Side-chain chemistry of a minibinder for an Actinomycetota cupin

The site on this cupin domain-containing protein from Actinomycetota posed a mixed chemical problem. Built mostly of loops, it combined aromatic rings, which favor nonpolar cover, with carboxylates and backbone groups, which need water or polar partners. A 91-residue helical minibinder addressed it through its third and fourth helices. All structures and outcomes here were computed, not measured, and real binding may differ.

Target sequence: MHVSKADVPPTLPGFAARAVGDLPTLWEGFAKLVGVGLDITAFGVNIMDLPPDYATTPHDESETGQQELYVALRGAGAVVIDGERHRLDGEHLVAVDAGTGRVLSSGPEGLRVLCIGGVPGGVYERPAWTSDA

Starting binder sequence: MSLIERLKEAFENEDEEEFRRTLEELYEAKEEAAEDPDVDPEELLKEMREIMDAAEELLKETKNPEMKRALYSFGWQMTHLMKNFEHRRRR

Computed backbone of the complex, before any changes:
């Protein structure tokens, strides 16, 4: 863009917007790469589409130091911590510290969950496999 | 028989339990390799990517729900393993 401000509205980059269906994916859509698709470099962010009645294997983020926030976008489930279920749906949020083991579990309708991760006070660096596969 | 050969045989036979078991063993082998200081980290990352690509191709080929679930679990585990391994190397 090279025209004066008065003649043409600004078209400079400063945002990204995409439908979830247009995001790059892994595993036939099980993982939707939000950070890659929207060019977010400040924190980790992905959508996982868990099928009905599914549970992840346990994991934590102690290696990365990432605190994570889970937001249900569709359906419902739980984050299971120390054997206790913490509800995750449109009205319930769960945040988990890096060293805390967790399982994500989906209910009978499945669960589309937004997963956001970052190191408190730290700098985020995208995993190498997400940039050049 | 290698783990990859076992995986392909279980896939072709639609042996759901053996398929799941072999994926678990494959993940565990890569997890162990990631902790081994004698393993070349560039070669291990290359192997992990190749295994992930192969697993994704199997996911595209199968209509068996139990094999799909096993592949989702494998993908979940391998993704975290690679993320943690790459993070460790940057330190």
């Amino acid at each position: 863009m090279h025209v004066s401000k008065a003649d043409v509205p600004p078209t400079l980059p400063g945002f990204a917007a995409r439908a979830v269906g247009d995001l790059p994916t892994l595993w036939e859509g099980f993982a939707k790469l939000v950070g890659v698709g929207l060019d977010i470099t400040a924190f980790g962010v992905n959508i996982m589409d868990l099928p009905p009645d599914y549970a992840t294997t346990p994991h934590d983020e102690s290696e990365t130091g990432q605190q994570e926030l889970y937001v249900a976008l569709r359906g419902a489930g739980a984050v299971v911590i120390d054997g206790e279920r913490h509800r995750l749906d449109g009205e319930h949020l769960v945040a988990v510290d890096a060293g805390t083991g967790r399982v994500l579990s989906s209910g009978p309708e499945g669960l589309r969950v937004l997963c956001i991760g970052g190191v408190p006070g730290g700098v985020y660096e995208r995993p190498a496999w997400t940039s050049d596969a | 028989m290698s783990l990859i050969e076992r995986l392909k045989e279980a896939f072709e036979n639609e042996d759901e339990e053996e398929f799941r078991r072999t994926l678990e063993e494959l993940y565990e082998a890569k997890e162990e390799a990631a902790e081994d200081p004698d393993v070349d980290p560039e070669e291990l990352l290359k192997e992990m990517r190749e295994i992930m690509d192969a697993a994704e191709e199997l996911l595209k080929e199968t209509k068996n729900p139990e094999m799909k679930r096993a592949l989702y679990s494998f993908g979940w585990q391998m993704t975290h393993l690679m993320k943690n391994f790459e993070h460790r190397r940057r330190r």

Each candidate carried edits to the binder and was compared with the current lead, initially the starting design.

(1) The variant with glutamate in place of Leu59, tyrosine in place of Arg69 and methionine in place of Trp76 was predicted to be a much weaker binder. It could not be placed reliably on the target. The original residues had covered target Trp27 and Glu28, hydrogen-bonded to the Pro52 backbone, and rested against Phe30, Met48, Thr56, His59 and Leu104, respectively. A carboxylate near Glu28 may have been repelled.

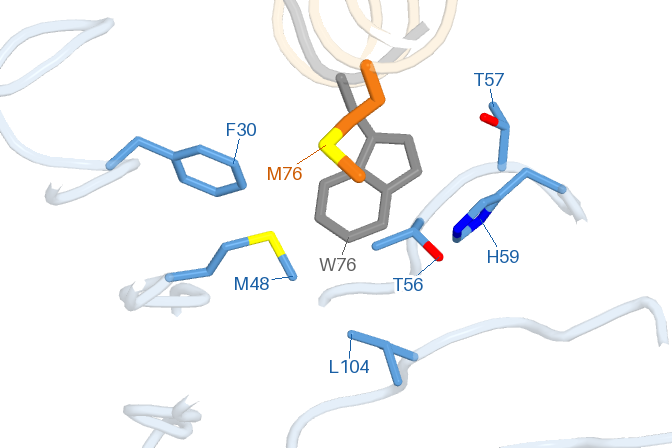
Methionine in place of Trp76 near target Phe30, Met48 and His59, with old side chains gray, new ones orange and target residues blue. These views use one predicted model apiece and draw its polar contacts as dashes; the text follows the consensus of the predictions, so the two can differ.

(2) When asparagine was put in place of Thr79 and aspartate in place of Glu86, predicted affinity held. Asn79 largely withdrew from target Trp129, but Asp86 and binder Arg49 met that ring, perhaps compensating. The shorter acid kept the hydrogen bond to the target's Ala128 backbone.

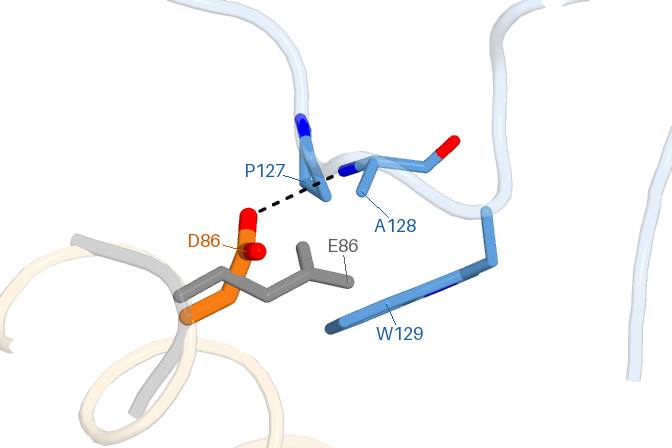
Aspartate in place of Glu86, beside target Ala128 and Trp129.

(3) With glutamine in place of Arg49, isoleucine in place of Glu56 and lysine in place of Arg90, modelled affinity fell sharply. Gln49 reached target Met1 and His2, but Ile56 could not hydrogen-bond to the Trp27 backbone, and Lys90 lost the salt bridge to Glu125. These polar losses may have outweighed the gain.

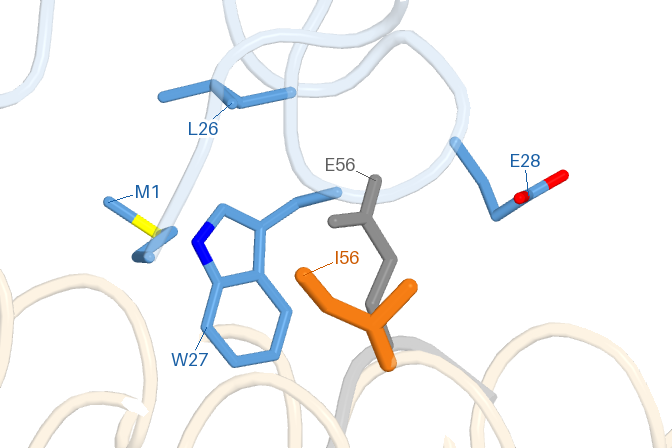
Isoleucine in place of Glu56, beside target Trp27 and Glu28.

(4) The candidate with glutamine in place of Glu56, alanine in place of Lys60 and aspartate in place of Asn84 was a much stronger predicted binder and became the current lead. Gln56 kept the bond to the target's Trp27 backbone while removing a charge near Glu28, plausibly a benefit. Ala60 still touched Glu28, and binder His87 added contact with target Glu63. Asp84, however, lay close to the like charge of target Glu61, so the contacts explained the gain poorly.

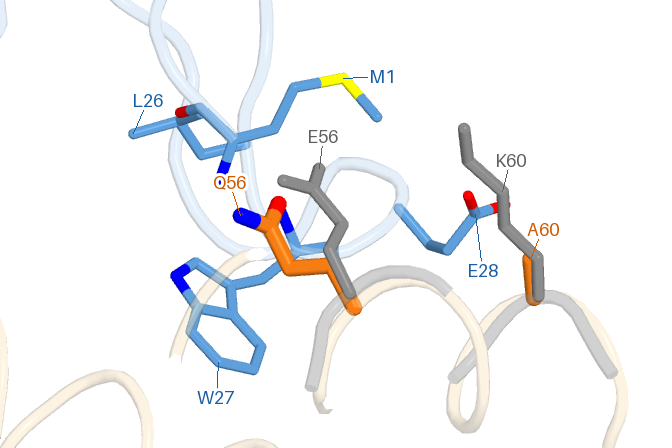
Glutamine in place of Glu56 and alanine in place of Lys60, beside target Trp27 and Glu28.

(5) Putting alanine in place of Met52, methionine in place of Gln56 and arginine in place of Ala60 left expected affinity about level. Ala52 still touched target Trp27. Met56 traded its backbone hydrogen bond for contact with target Met1, His2 and Leu26, while Arg60 formed a salt bridge with Glu28. Gains and losses may have cancelled.

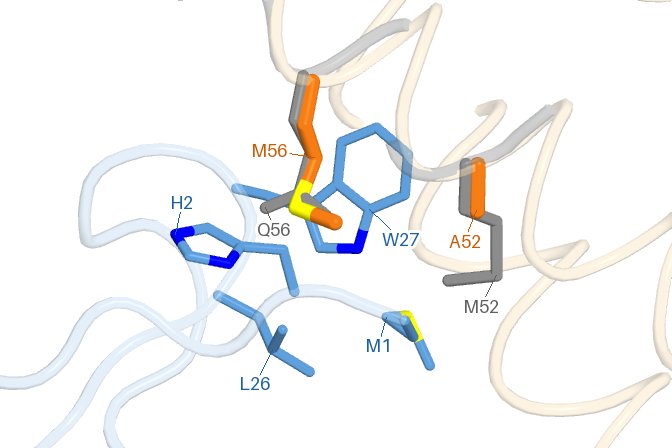
Methionine in place of Gln56 and alanine in place of Met52, near target Leu26 and Trp27.

(6) With isoleucine in place of Asp53, arginine in place of Asp84 and tyrosine in place of Arg88, computed affinity dropped steeply. Ile53 lost touch with target Met1, and Tyr88 reduced the salt bridge with Glu63 to a hydrogen bond. Arg84, despite its complementary charge, lay against Glu63 without forming an ion pair.

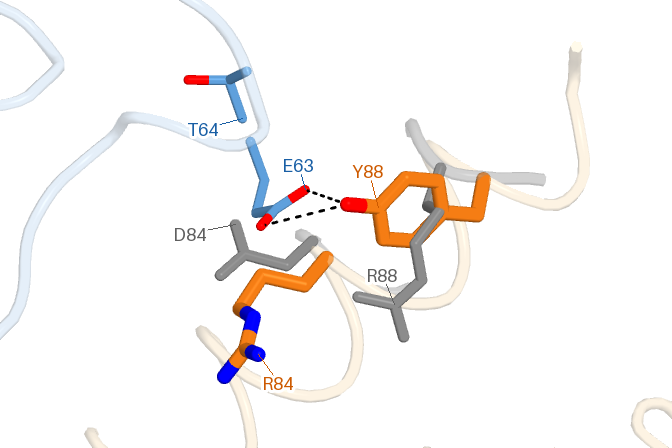
Arginine in place of Asp84 and tyrosine in place of Arg88, beside target Glu63 and Thr64.

(7) The variant with threonine in place of Ser73 and phenylalanine in place of Trp76 was predicted to bind more strongly and became the current lead. Thr73 preserved the hydrogen bonding to target Tyr54. Phe76 gave up target Phe30 and Leu104 but stayed against Met48, Thr56 and His59. Binder His80 moved its hydrogen bond from target His59 to the Asp60 backbone, and Asp84 no longer crowded target Glu61. The smaller ring may have let the helix settle, although neither edit was tested alone.

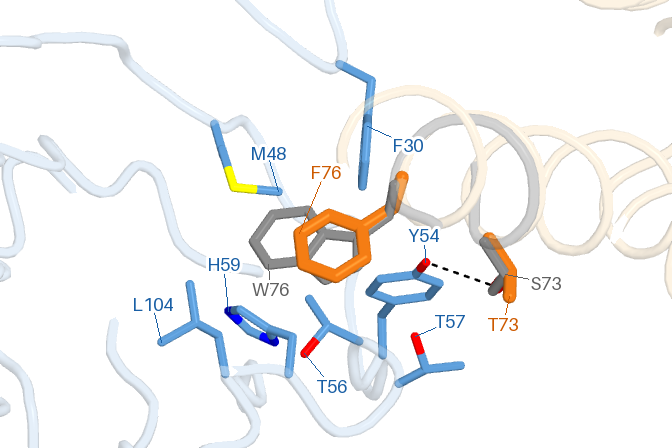
Phenylalanine in place of Trp76 and threonine in place of Ser73, near target Met48, Tyr54 and His59.

(8) When serine was put in place of Ala55, phenylalanine in place of His87 and histidine in place of Arg88, predicted affinity fell greatly. Ser55 only grazed target Trp27. Phe87 remained against target Glu63 and Thr64 but could not hydrogen-bond to the Glu63 backbone, and His88 offered a hydrogen bond where there had been a salt bridge. This acidic loop was probably left less well paired.

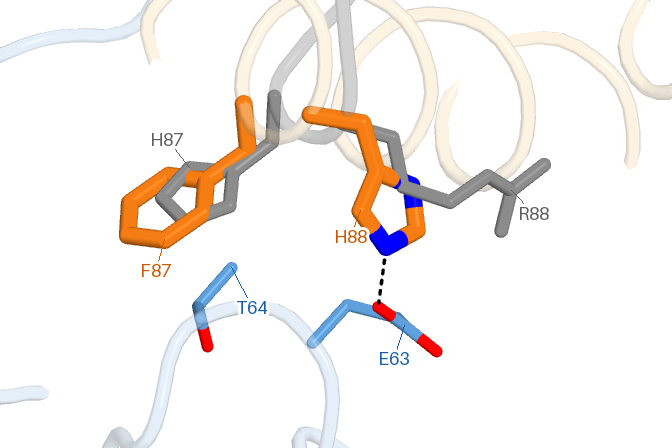
Phenylalanine in place of His87 and histidine in place of Arg88, beside target Glu63 and Thr64.

(9) With lysine in place of Arg69, histidine in place of Tyr72 and arginine in place of Lys83, modelled affinity fell. Arg83 kept the salt bridge to target Glu61, though it left Thr64. Lys69 lost the bonds to the target backbone at Pro52 and Asp53, which a branched guanidinium can span. His72 retained Phe30 but released Pro51 and Tyr54, suggesting a looser hold on that loop.

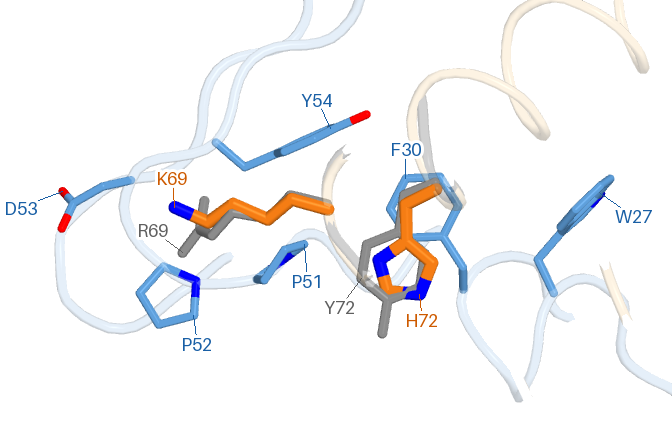
Histidine in place of Tyr72 and lysine in place of Arg69, near target Phe30, Pro51 and Tyr54.

(10) The candidate with valine in place of Gln56 and tyrosine in place of Arg88 was a far weaker predicted binder. Val56 touched target His2 and Trp27 without bonding to the backbone, and Tyr88 scarcely reached Glu63. Polar anchors thus disappeared at both ends of the interface, a likely cause.

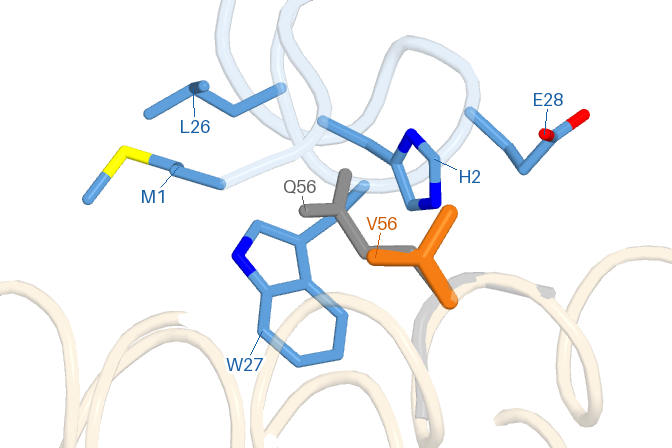
Valine in place of Gln56, near target His2 and Trp27.

(11) Putting valine in place of Tyr72 and lysine in place of His87 greatly lowered expected affinity. Val72 reached target Phe30 but no longer Pro51 or Tyr54, and binder Thr73 lost its backbone bond to Tyr54. Lys87 lost the bond to the target's Glu63 backbone and formed no salt bridge in return.

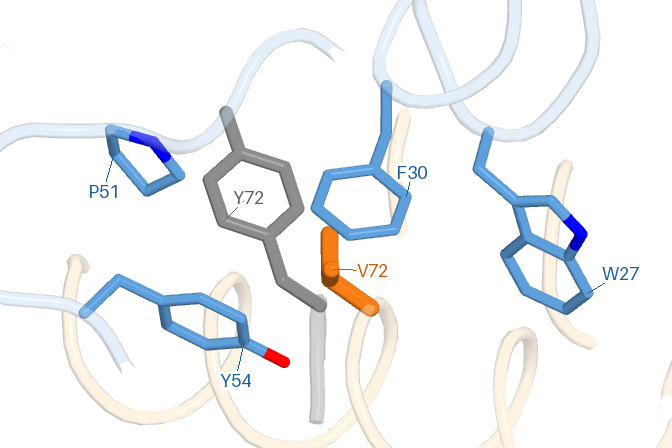
Valine in place of Tyr72, near target Phe30, Pro51 and Tyr54.

(12) With alanine in place of Tyr72 and tyrosine in place of His87, computed affinity fell steeply. Ala72 touched target Phe30 and Tyr54 but missed Pro51. Tyr87 left target Glu63 to rest on Thr64 and Pro127 and hydrogen-bond to Gln66 and the Glu125 backbone. These new partners apparently did not repay the losses.

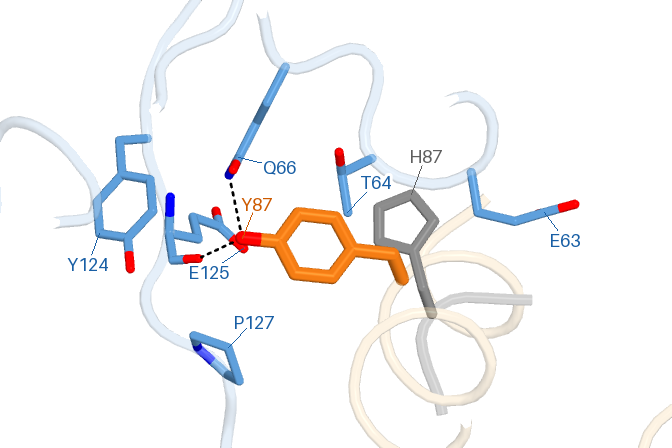
Tyrosine in place of His87, near target Glu63, Gln66 and Glu125.

(13) The variant with serine in place of Asp53, serine in place of Ala55 and leucine in place of Thr73 was predicted to bind far more weakly. Ser55 stayed against target Trp27, but Ser53 lost the bonds to the Met1 and His2 backbone. Leu73 gained contact with target Thr56 and Thr57 yet lacked a hydroxyl for Tyr54, keeping only its backbone bond. Added bulk seemed a poor substitute for hydrogen bonding.

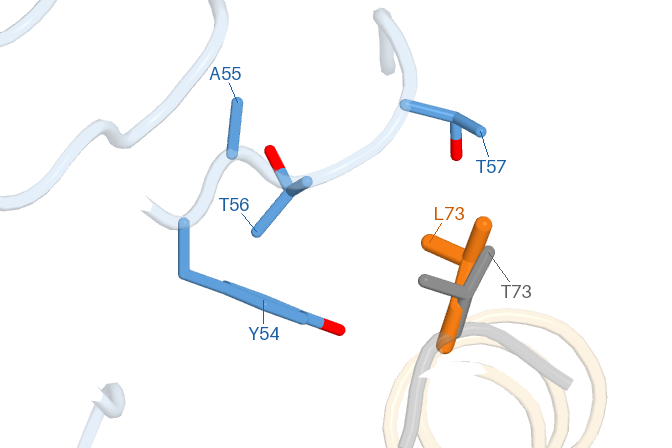
Leucine in place of Thr73, beside target Tyr54, Thr56 and Thr57.

(14) When alanine was put in place of Arg69, phenylalanine in place of Tyr72 and methionine in place of Phe74, predicted affinity dropped sharply. Phe72 kept the tyrosine's partners, and Met74 settled against target Trp27. Ala69 forfeited the bonds to the target backbone at Pro52 and Asp53, the likeliest cause, though the missing tyrosine hydroxyl could also have mattered.

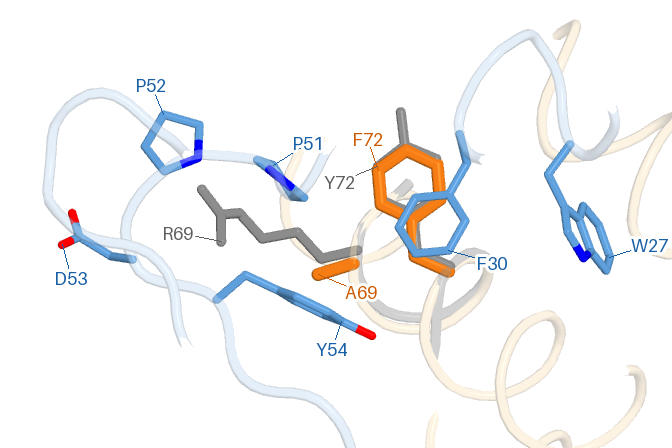
Phenylalanine in place of Tyr72 and alanine in place of Arg69, near target Pro51, Pro52 and Asp53.

(15) With lysine in place of Ala55, glycine in place of Ala60, isoleucine in place of Phe74 and glutamate in place of Asp84, modelled affinity fell markedly. The binder shifted: Lys55 touched target Trp27, but binder Met52 and Gln56 left it. Gly60 hardly reached target Glu28, and Ile74 and Glu84 had no lasting partners. The long lysine or the helix-destabilizing glycine may have disturbed the fit.

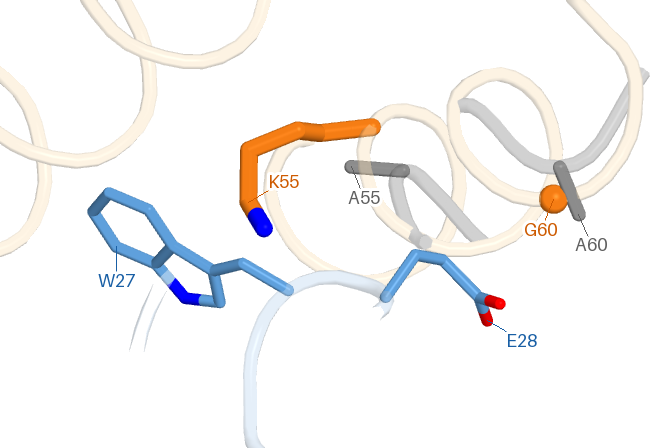
Lysine in place of Ala55 and glycine in place of Ala60, beside target Trp27 and Glu28.

(16) The candidate with tyrosine in place of Arg49, serine in place of Met52, leucine in place of Met82 and lysine in place of Arg88 was a stronger predicted binder and became the current lead. Whereas Arg49 had only brushed target Met1, Tyr49 lay against Trp129, which Leu82 also grazed. Ser52 still touched target Trp27, now joined by binder Phe74. Lys88 stayed against target Glu63 without the salt bridge. Better cover of both tryptophans may have accounted for the gain.

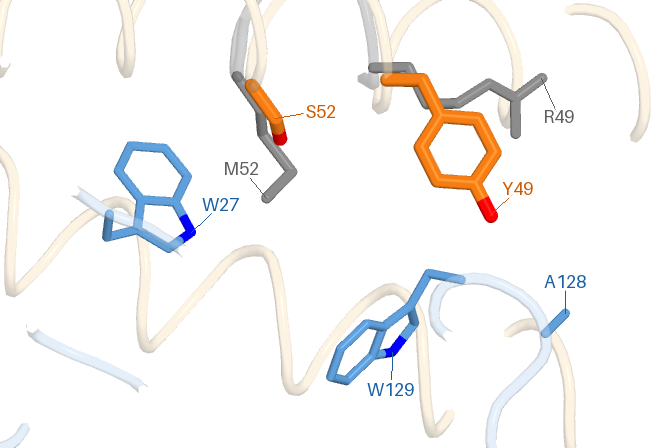
Serine in place of Met52 and tyrosine in place of Arg49, near target Trp27 and Trp129.

(17) Putting glutamate in place of Gln77 and arginine in place of Thr79 lowered expected affinity. Glu77 still touched target Thr57, while Arg79 abandoned Trp129 and only skimmed Leu26 and Asn46. Asparagine had been tolerated at position 79, so arginine's bulk or charge, or the new acid at 77, was a likelier cause than lost contact alone.

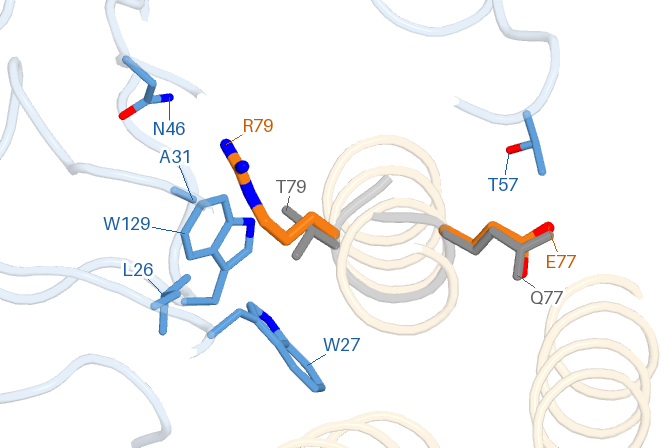
Arginine in place of Thr79 and glutamate in place of Gln77, near target Leu26, Thr57 and Trp129.

The best design overall was candidate 16, which also carried the edits of candidates 4 and 7. It had a confidently modelled interface and was predicted to bind far more strongly than the starting design.

Final binder sequence: MSLIERLKEAFENEDEEEFRRTLEELYEAKEEAAEDPDVDPEELLKEMYEISDAAQELLAETKNPEMKRALYTFGFQMTHLLKDFEHKRRR

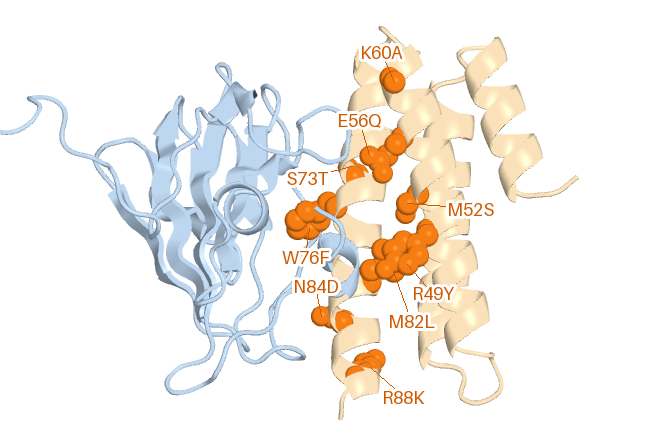
The final complex, with the target pale blue, the binder pale orange and side chains differing from the start as orange spheres.

Because edits always came in groups, preferences at single positions remained inferences. The predictions favored aromatic cover by binder Tyr49 on target Trp129, Tyr72 on Phe30, Pro51 and Tyr54, and Phe76 on Met48, Thr56 and His59. Around target Trp27 and Glu28, they favored small side chains at binder positions 52, 55 and 60, nonpolar Leu59, and a neutral amide at 56, although methionine at 56 and arginine at 60 were tolerated together.

They also favored well-placed polar groups: binder Arg69 for the target backbone at Pro52 and Asp53, a hydroxyl at 73 for Tyr54, and His87 for the Glu63 backbone. Binder His80 and Lys83 paired with target Glu61, and Arg90 with Glu125, while aspartate at 84 and arginine or lysine at 88 sat against Glu63. The predictions argued against replacing Asp53, Arg69, Tyr72 or His87 of the binder, and against branched aliphatic residues at 56, rings at 88 and arginine at 79.